The target is a protein from an uncultured Cytophagales bacterium, annotated as a MazF-like programmed cell death toxin. Its binding site spans a helical face and neighbouring strands and loops.

Target sequence: MTDTGKKVSVIKAKLSKPAQHIISAQVLNEFSNIAYKKLGFPSQKIVSEITAFQTVFMIVPLTTSCTLRAVAVKDRYGFSYYDSLIVATALENQCSFLYSEDMQHGQVVDTLTIINPFI

The starting design is a 93-residue minibinder: QVDVAEHEARLRREAREFRRAVREGSSQALVRLMRRLNRQRRRIRRAIRARGGRASRRVRRVLRRINRLSGEVIRELSNYLGITLLLINPDER

Backbone model:
């Protein structure tokens, strides 16, 4: 088994444990924009979707503390600002894992491990 | 009291429901399934607490299966959302 295969096995083992799932208000704003522009959802459907998401995700706000940490993350790790804000929010909320299709699978930022769930 | 056989039967039905929700691309079905898994987990945890916190090997296996299916549901919701999700892991002690 390669080193990459060992890391994937460790990540899968940790993901099979109980977890709380969090999304930020930023995630909901982006969903709403995509739903309007690309999916053509009427407002009532978007409200229905968000209402359903609230029953299974903990929704966390964007704070000034998250913004300031995002600037530090961008400076240190070189992510785009948007990606840095997501990472900062995860760190502020003591997350161990961050799902992202756009960032490098297996990358570690402080105590956070980034996972691409689509690979 | 935890009825392991009942929960195993529920998990088989929930796995079928998951596969159907994925085929149909139904975020609402995935959310409903996740809520059911959360309720199932809470009931089991409440029963364990009522017995002084001890859980048999079979009960712990049921919880692991619930958590595994929950992870699959969250992964598919991430796919539907087309965006990054955040996770907080509970204590693993």
């Amino acid at each position: 088994m390669t080193d990459t295969g060992k890391k994937v096995s460790v990540i899968k083992a940790k993901l099979s444990k109980p977890a709380q799932h969090i999304i930020s208000a930023q995630v909901l704003n982006e969903f709403s924009n995509i739903a309007y522009k690309k999916l053509g959802f009427p407002s009532q459907k978007i409200v229905s979707e968000i209402t359903a998401f609230q029953t299974v995700f903990m929704i966390v706000p964007l704070t000034t503390s998250c913004t300031l940490r995002a600037v530090a993350v961008k400076d240190r790790y070189g992510f785009s600002y948007y990606d840095s804000l997501i990472v900062a929010t995860a760190l502020e909320n003591q997350c161990s894992f961050l799902y992202s299709e756009d960032m490098q699978h297996g990358q570690v930022v402080d105590t956070l491990t980034i996972i691409n769930p689509f690979i | 009291q935890v009825d392991v056989a009942e929960h195993e039967a529920r998990l088989r039905r929930e796995a079928r429901e998951f596969r159907r929700a994925v085929r149909e691309g139904s975020s609402q079905a995935l959310v409903r399934l996740m809520r059911r898994l959360n309720r199932q987990r809470r009931r089991i945890r409440r029963a364990i607490r009522a017995r002084g916190g001890r859980a048999s090997r079979r009960v712990r296996r049921v919880l692991r299966r619930i958590n595994r299916l929950s992870g699959e549901v969250i992964r598919e919701l991430s796919n539907y959302l087309g965006i990054t999700l955040l996770l907080i892991n509970p204590d693993e002690r």

The binder's second and third helices lie against the target, including its Phe53, Val56 and Phe57, and a strand follows them. All structures and binding outcomes here are computed, not measured.

## Variant 1: Y80A, L85N, N89L

Together, Y80A, L85N and N89L are predicted to be binding-neutral. In the binder's third helix, Ala80 gives up tyrosine's packing on target Phe53 and hydrogen bond to Glu49. On the binder's strand, Asn85 trades a backbone bond with target Tyr99 for a hydrogen bond to Ser100, while Leu89 gains a backbone bond with target Gln20. Gains may offset losses, and the starting design stays.

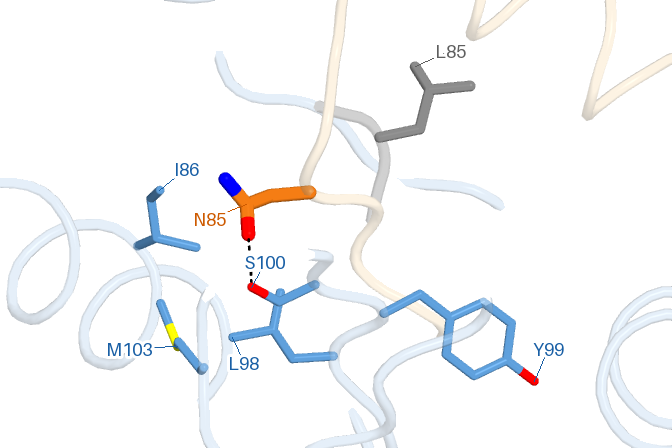
L85N near target Ile86 and Ser100, with the old binder laid onto the new pose (old side chain gray, new orange, target blue). These views use one predicted model apiece and draw its polar contacts as dashes; the description keeps to bonds found in a majority of the models.

## Variant 2: V31I, N67V, N89Y

For V31I, N67V and N89Y, the predicted change in binding is a large decrease. Binder Val31, in the second helix, had nestled against target Ala52, Phe53 and Val56, while both asparagines only grazed the target. The variant cannot be placed reliably, so contacts do not explain the loss.

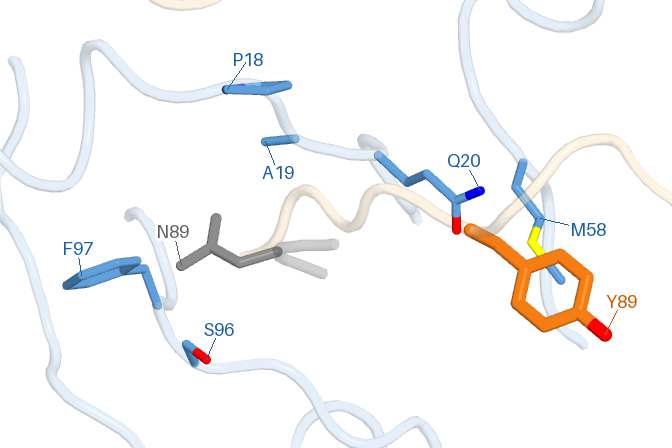
N89Y near target Pro18, Gln20 and Ser96, with the variant laid onto the earlier design's pose.

## Variant 3: R68E, I74Y, I88R

Predicted binding by the R68E, I74Y, I88R variant trails that of the best design so far. Binder position 68 makes no lasting contact either way. In the third helix, Tyr74 loses isoleucine's contact with target Tyr99 but bonds to the Val56 backbone. The binder's Arg88 adds hydrogen bonds to target Gln20. These new contacts leave the decline unexplained.

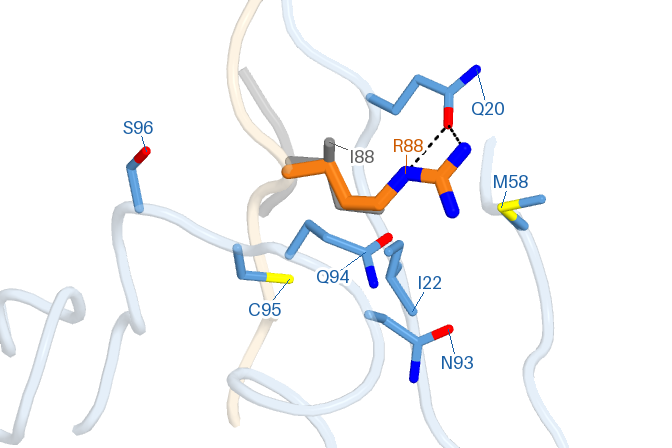
I88R beside target Gln20, Ile22, Gln94 and Cys95.

## Variant 4: T84K, L85N, L87M

Set against the best design so far, the T84K, L85N, L87M variant is predicted to bind more tightly. In the binder's loop, Lys84 exchanges packing on target Tyr99 and Ser100 for a backbone bond with Glu101. Binder Asn85 again bonds to target Ser100. Where Leu87 made only glancing contact, the binder's Met87 pairs its backbone with target Ile22 and packs against Ile23, Thr89 and Ala90. A better-seated strand may explain the gain, and all three mutations are carried forward.

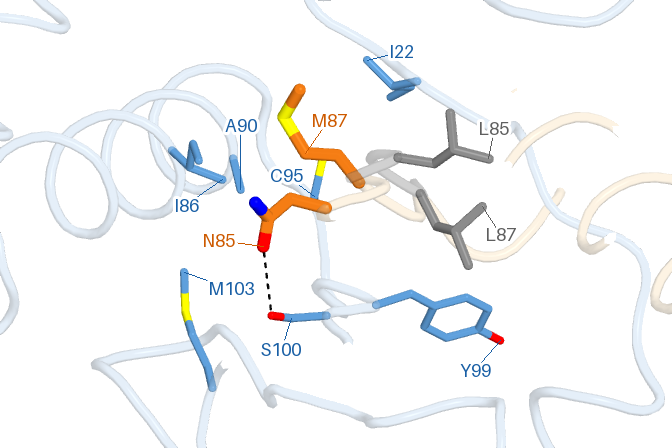
L87M and L85N among target Ile22, Ile86, Ala90 and Ser100.

## Variant 5: S78E, P90F, R93Q

The combination of S78E, P90F and R93Q is a predicted loss for binding. Binder positions 78 and 93 contribute little contact before or after. On the binder's strand, Pro90 rested on target Ser96, whereas Phe90 reaches Leu15, Ala19 and Phe97. The added nonpolar contact does not account for the loss.

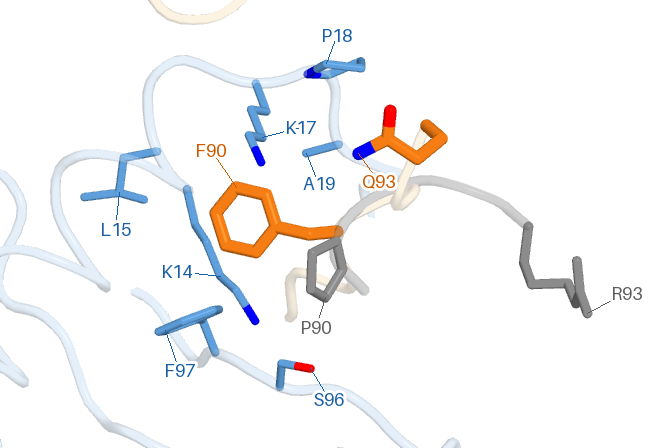
P90F and R93Q near target Leu15, Lys17, Ala19 and Phe97.

## Variant 6: L86F

With L86F, predicted binding decreases. The binder's strand keeps its backbone bond with target Tyr99 and its contact with His21, but the new ring packs on Tyr99 instead of Phe57. Leucine's smaller, branched side chain probably fits this space better.

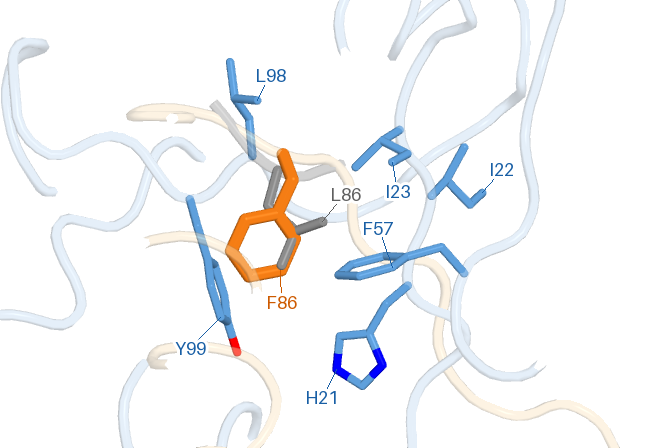
L86F among target His21, Phe57 and Tyr99.

## Variant 7: S27G, Q28G, R35A

Modelled binding by the S27G, Q28G, R35A variant falls far behind that of the best design so far. In the binder's second helix, Ser27 and Gln28 lose their hydrogen bonds to target Glu49, and position 35 loses contact with Thr55. Removing these anchors probably loosens the helix, which glycine may also destabilize.

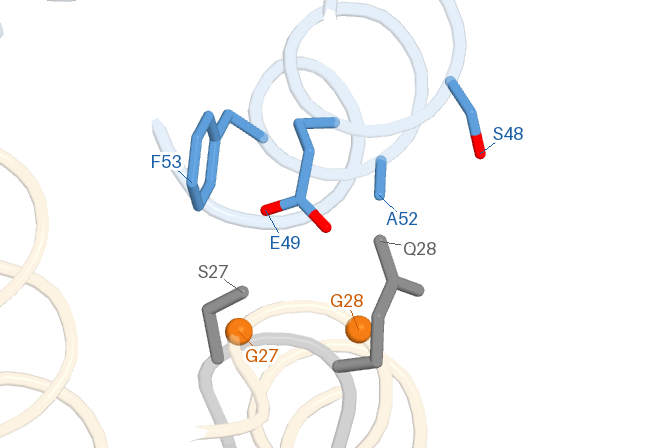
Q28G and S27G opposite target Ser48, Glu49, Ala52 and Phe53.

## Variant 8: S27G, L81R, N89Q

Compared with the best design so far, the S27G, L81R, N89Q variant is expected to bind far more weakly. No reliable pose emerges. Previously, binder Ser27 bonded to target Glu49, Asn89 to the Gln20 backbone, and Leu81 sat among target Phe31, Phe53 and Phe57. Burying arginine's charge in that cluster could be costly, though its effect is not isolated.

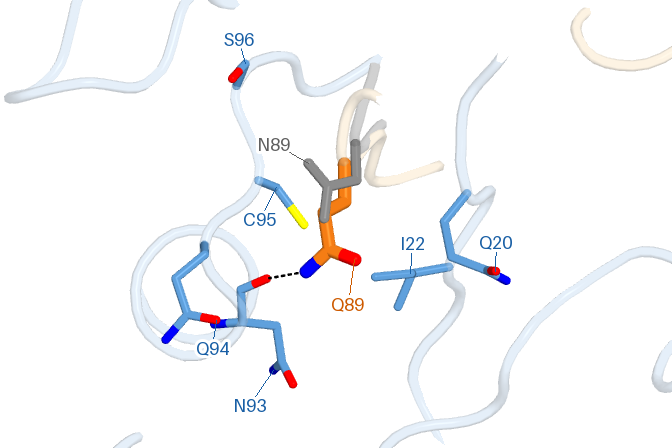
N89Q near target Gln20, Ile22 and Gln94.

## Variant 9: R45H

R45H is binding-neutral in the prediction. Arg45, in the binder's second helix, lies against target Pro18, which the shorter histidine only brushes. That contact appears dispensable, and arginine is retained.

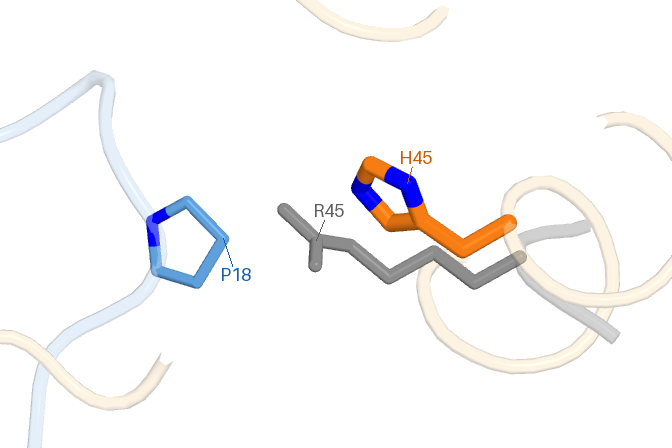
R45H beside target Pro18.

## Variant 10: N89R

The computed effect of N89R is an increase in binding. Binder Asn89 offered only a backbone bond with target Gln20. Arginine keeps it, packs against target Ile22, Met58, Gln94 and Cys95, and adds hydrogen bonds to Gln20 and the Asn93 backbone. A long stem with a hydrogen-bonding tip seems to suit this partly nonpolar, partly polar patch. The mutation is carried forward.

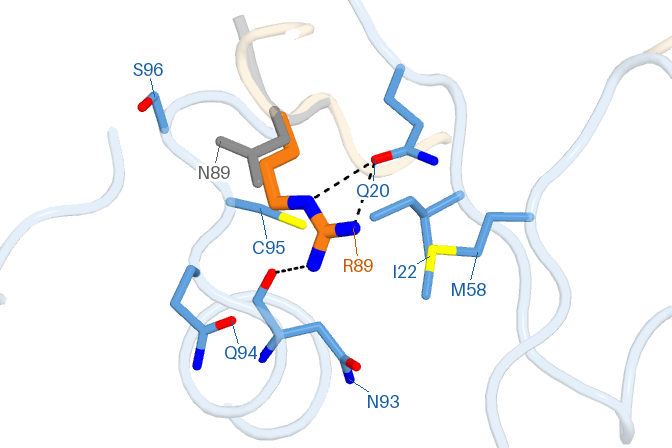
N89R among target Gln20, Ile22, Met58 and Asn93.

## Variant 11: R64N, N85A, I88Y

The R64N, N85A, I88Y variant lags the best design so far in predicted binding. Binder position 64 stays clear of the target. On the binder's strand, Ala85 cannot hydrogen-bond to target Ser100, and Tyr88 keeps its backbone pairing but swaps contact with target Tyr99 for Ala19. Either change could contribute.

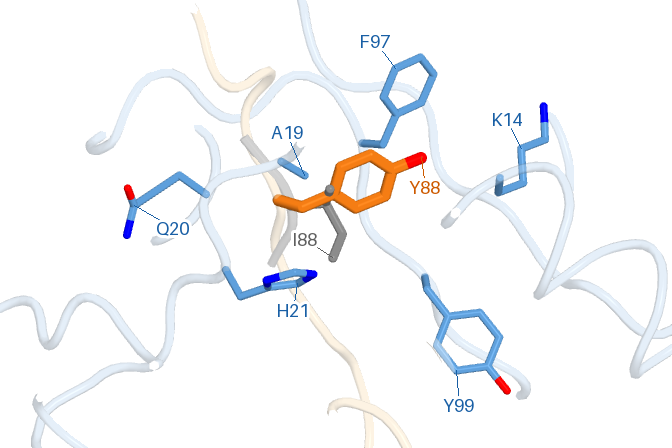
I88Y near target Ala19, His21, Phe97 and Tyr99.

## Variant 12: L77F

Relative to the best design so far, the L77F variant is predicted to bind much more weakly. Leu77, in the binder's third helix, rests on target Phe57. Phenylalanine also reaches Ala52, Phe53 and Val56, but binder Val31 loses target Val56 and binder Tyr80 loses target Phe31. The ring apparently gains its contacts by crowding its neighbours out of theirs.

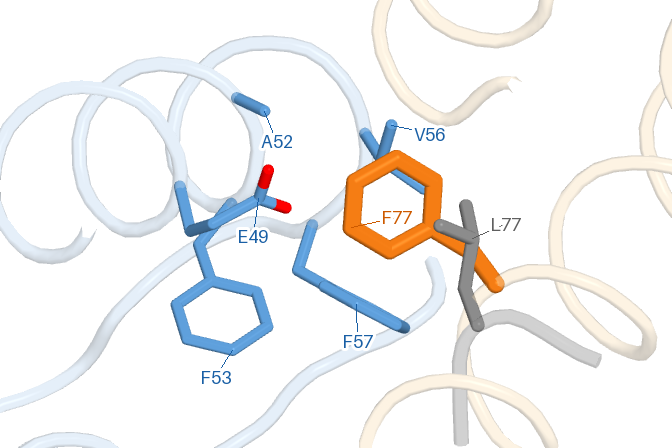
L77F against target Ala52, Phe53, Val56 and Phe57.

## Variant 13: Q28L, N85F, R89L

Q28L, N85F and R89L amount to a large predicted loss for binding. The binder's Leu28 forfeits hydrogen bonds to target Ser48 and Glu49, its Phe85 packs more widely without bonding to Ser100, and its Leu89 loses the bond to the target's Asn93 backbone along with some packing. Nonpolar surface seems a poor substitute for this set of polar contacts.

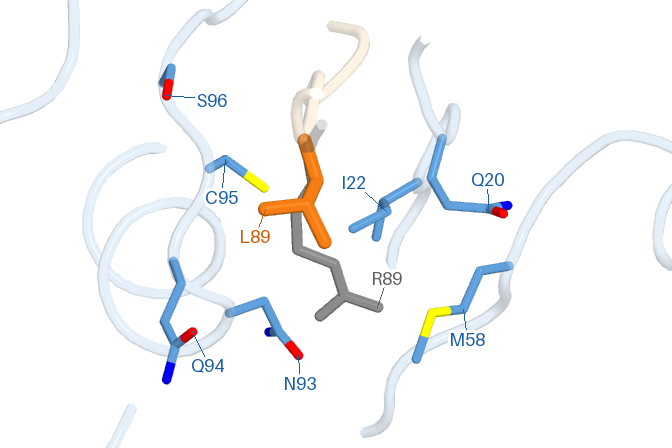
R89L near target Gln20, Asn93, Gln94 and Cys95.

## Variant 14: S78M, N79E, I88V

For S78M, N79E and I88V, the prediction is increased binding. Neither Met78 nor Glu79, in the binder's third helix, holds a steady target contact. Binder Val88 lets go of target His21 but keeps its packing on Phe97 and Tyr99 and its backbone bonds to Ser96 and Phe97. Elsewhere, binder Leu81 gains target Val27. The interface may settle slightly differently, but the cause is unclear. All three mutations are carried forward.

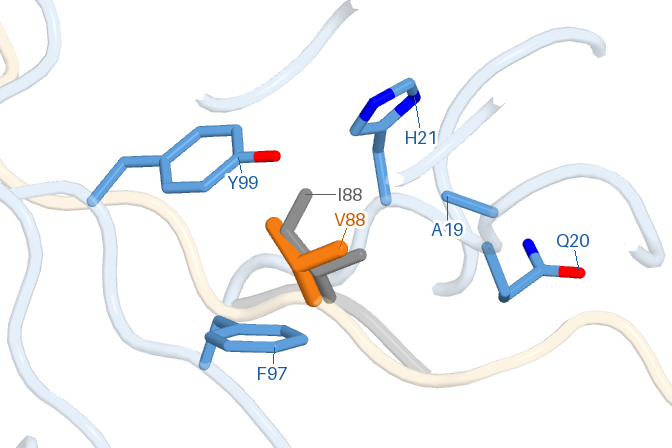
I88V beside target His21, Phe97 and Tyr99.

## Variant 15: E72D

Predicted binding by the E72D variant resembles that of the best design so far. Neither acidic side chain, in the binder's third helix, engages the target steadily, so shortening it probably matters little. Glutamate stays.

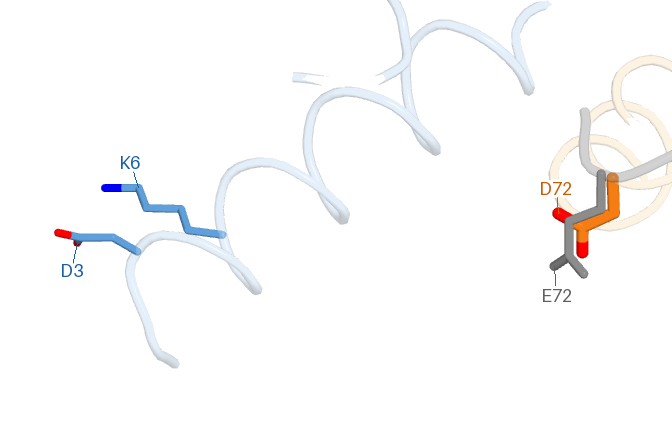
E72D shown with target Asp3 and Lys6.

## Variant 16: E79F, L81W, N85F

Against the best design so far, the E79F, L81W, N85F variant is modelled as a far weaker binder. Binder Phe79 finds no partner, and Phe85 again lacks the bond to target Ser100. The binder's Trp81 stays among the target's phenylalanines and bonds to Glu49, but the pose shifts and binder Gln28 loses its bonds to target Ser48 and Glu49. The added bulk may push the binder out of position.

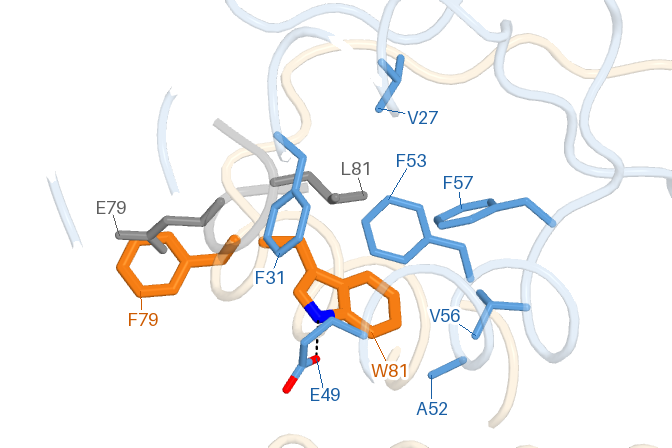
L81W and E79F shown with target Phe31, Glu49, Phe53 and Phe57.

## Variant 17: N67E

N67E is predicted to be neutral for binding. In the binder's third helix, asparagine skims target Ala13 and Lys14, while glutamate rests on Ser16. This peripheral contact seems to add little, and the mutation is not kept.

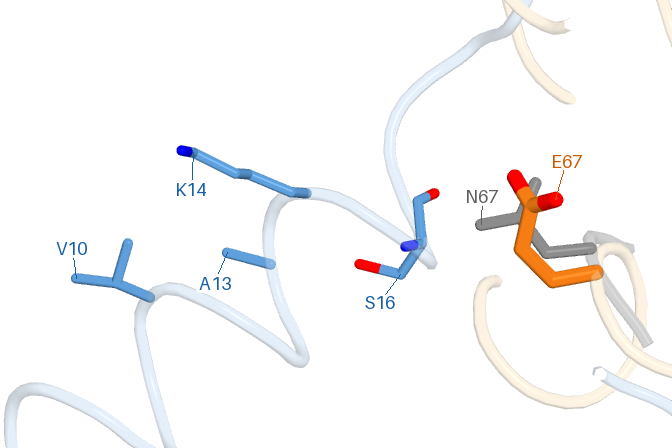
N67E near target Ala13, Lys14 and Ser16.

## What the target wants

The best design overall is variant 14, which carries S78M, N79E, T84K, L85N, L87M, I88V and N89R. Its interface is modelled with confidence, and it is predicted to bind far better than the starting design.

Final sequence: QVDVAEHEARLRREAREFRRAVREGSSQALVRLMRRLNRQRRRIRRAIRARGGRASRRVRRVLRRINRLSGEVIRELMEYLGIKNLMVRPDER

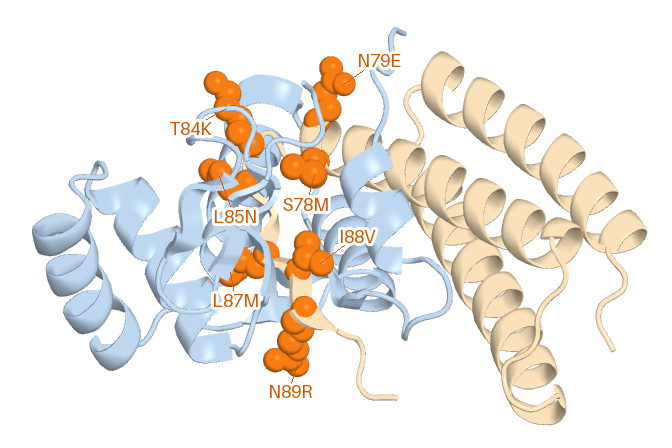
The final complex, with the target pale blue, the binder pale orange and side chains that differ from the start as orange spheres.

On the target's helical face, the predictions favor moderately sized nonpolar side chains: binder Val31 against target Val56, and binder Leu77 and Leu81 against the phenylalanine cluster. They also favor hydrogen-bonding groups at binder positions 27 and 28, facing target Glu49.

Along the binder's strand, they favor backbone pairing on both sides, with target Gln20 and Ile22 and with Ser96, Phe97 and Tyr99. The clearest side-chain preferences there are leucine at binder position 86 and arginine at 89. Binder Asn85, Met87 and Val88 are supported only in combination with other mutations, while positions 45, 67 and 72 tolerate the changes tried.

The predictions disfavor phenylalanine at binder positions 77 and 86 and, less directly, bulk or charge at 81 and the removal of polar anchors. At this site, a side chain that touches more of the target does not necessarily improve predicted binding.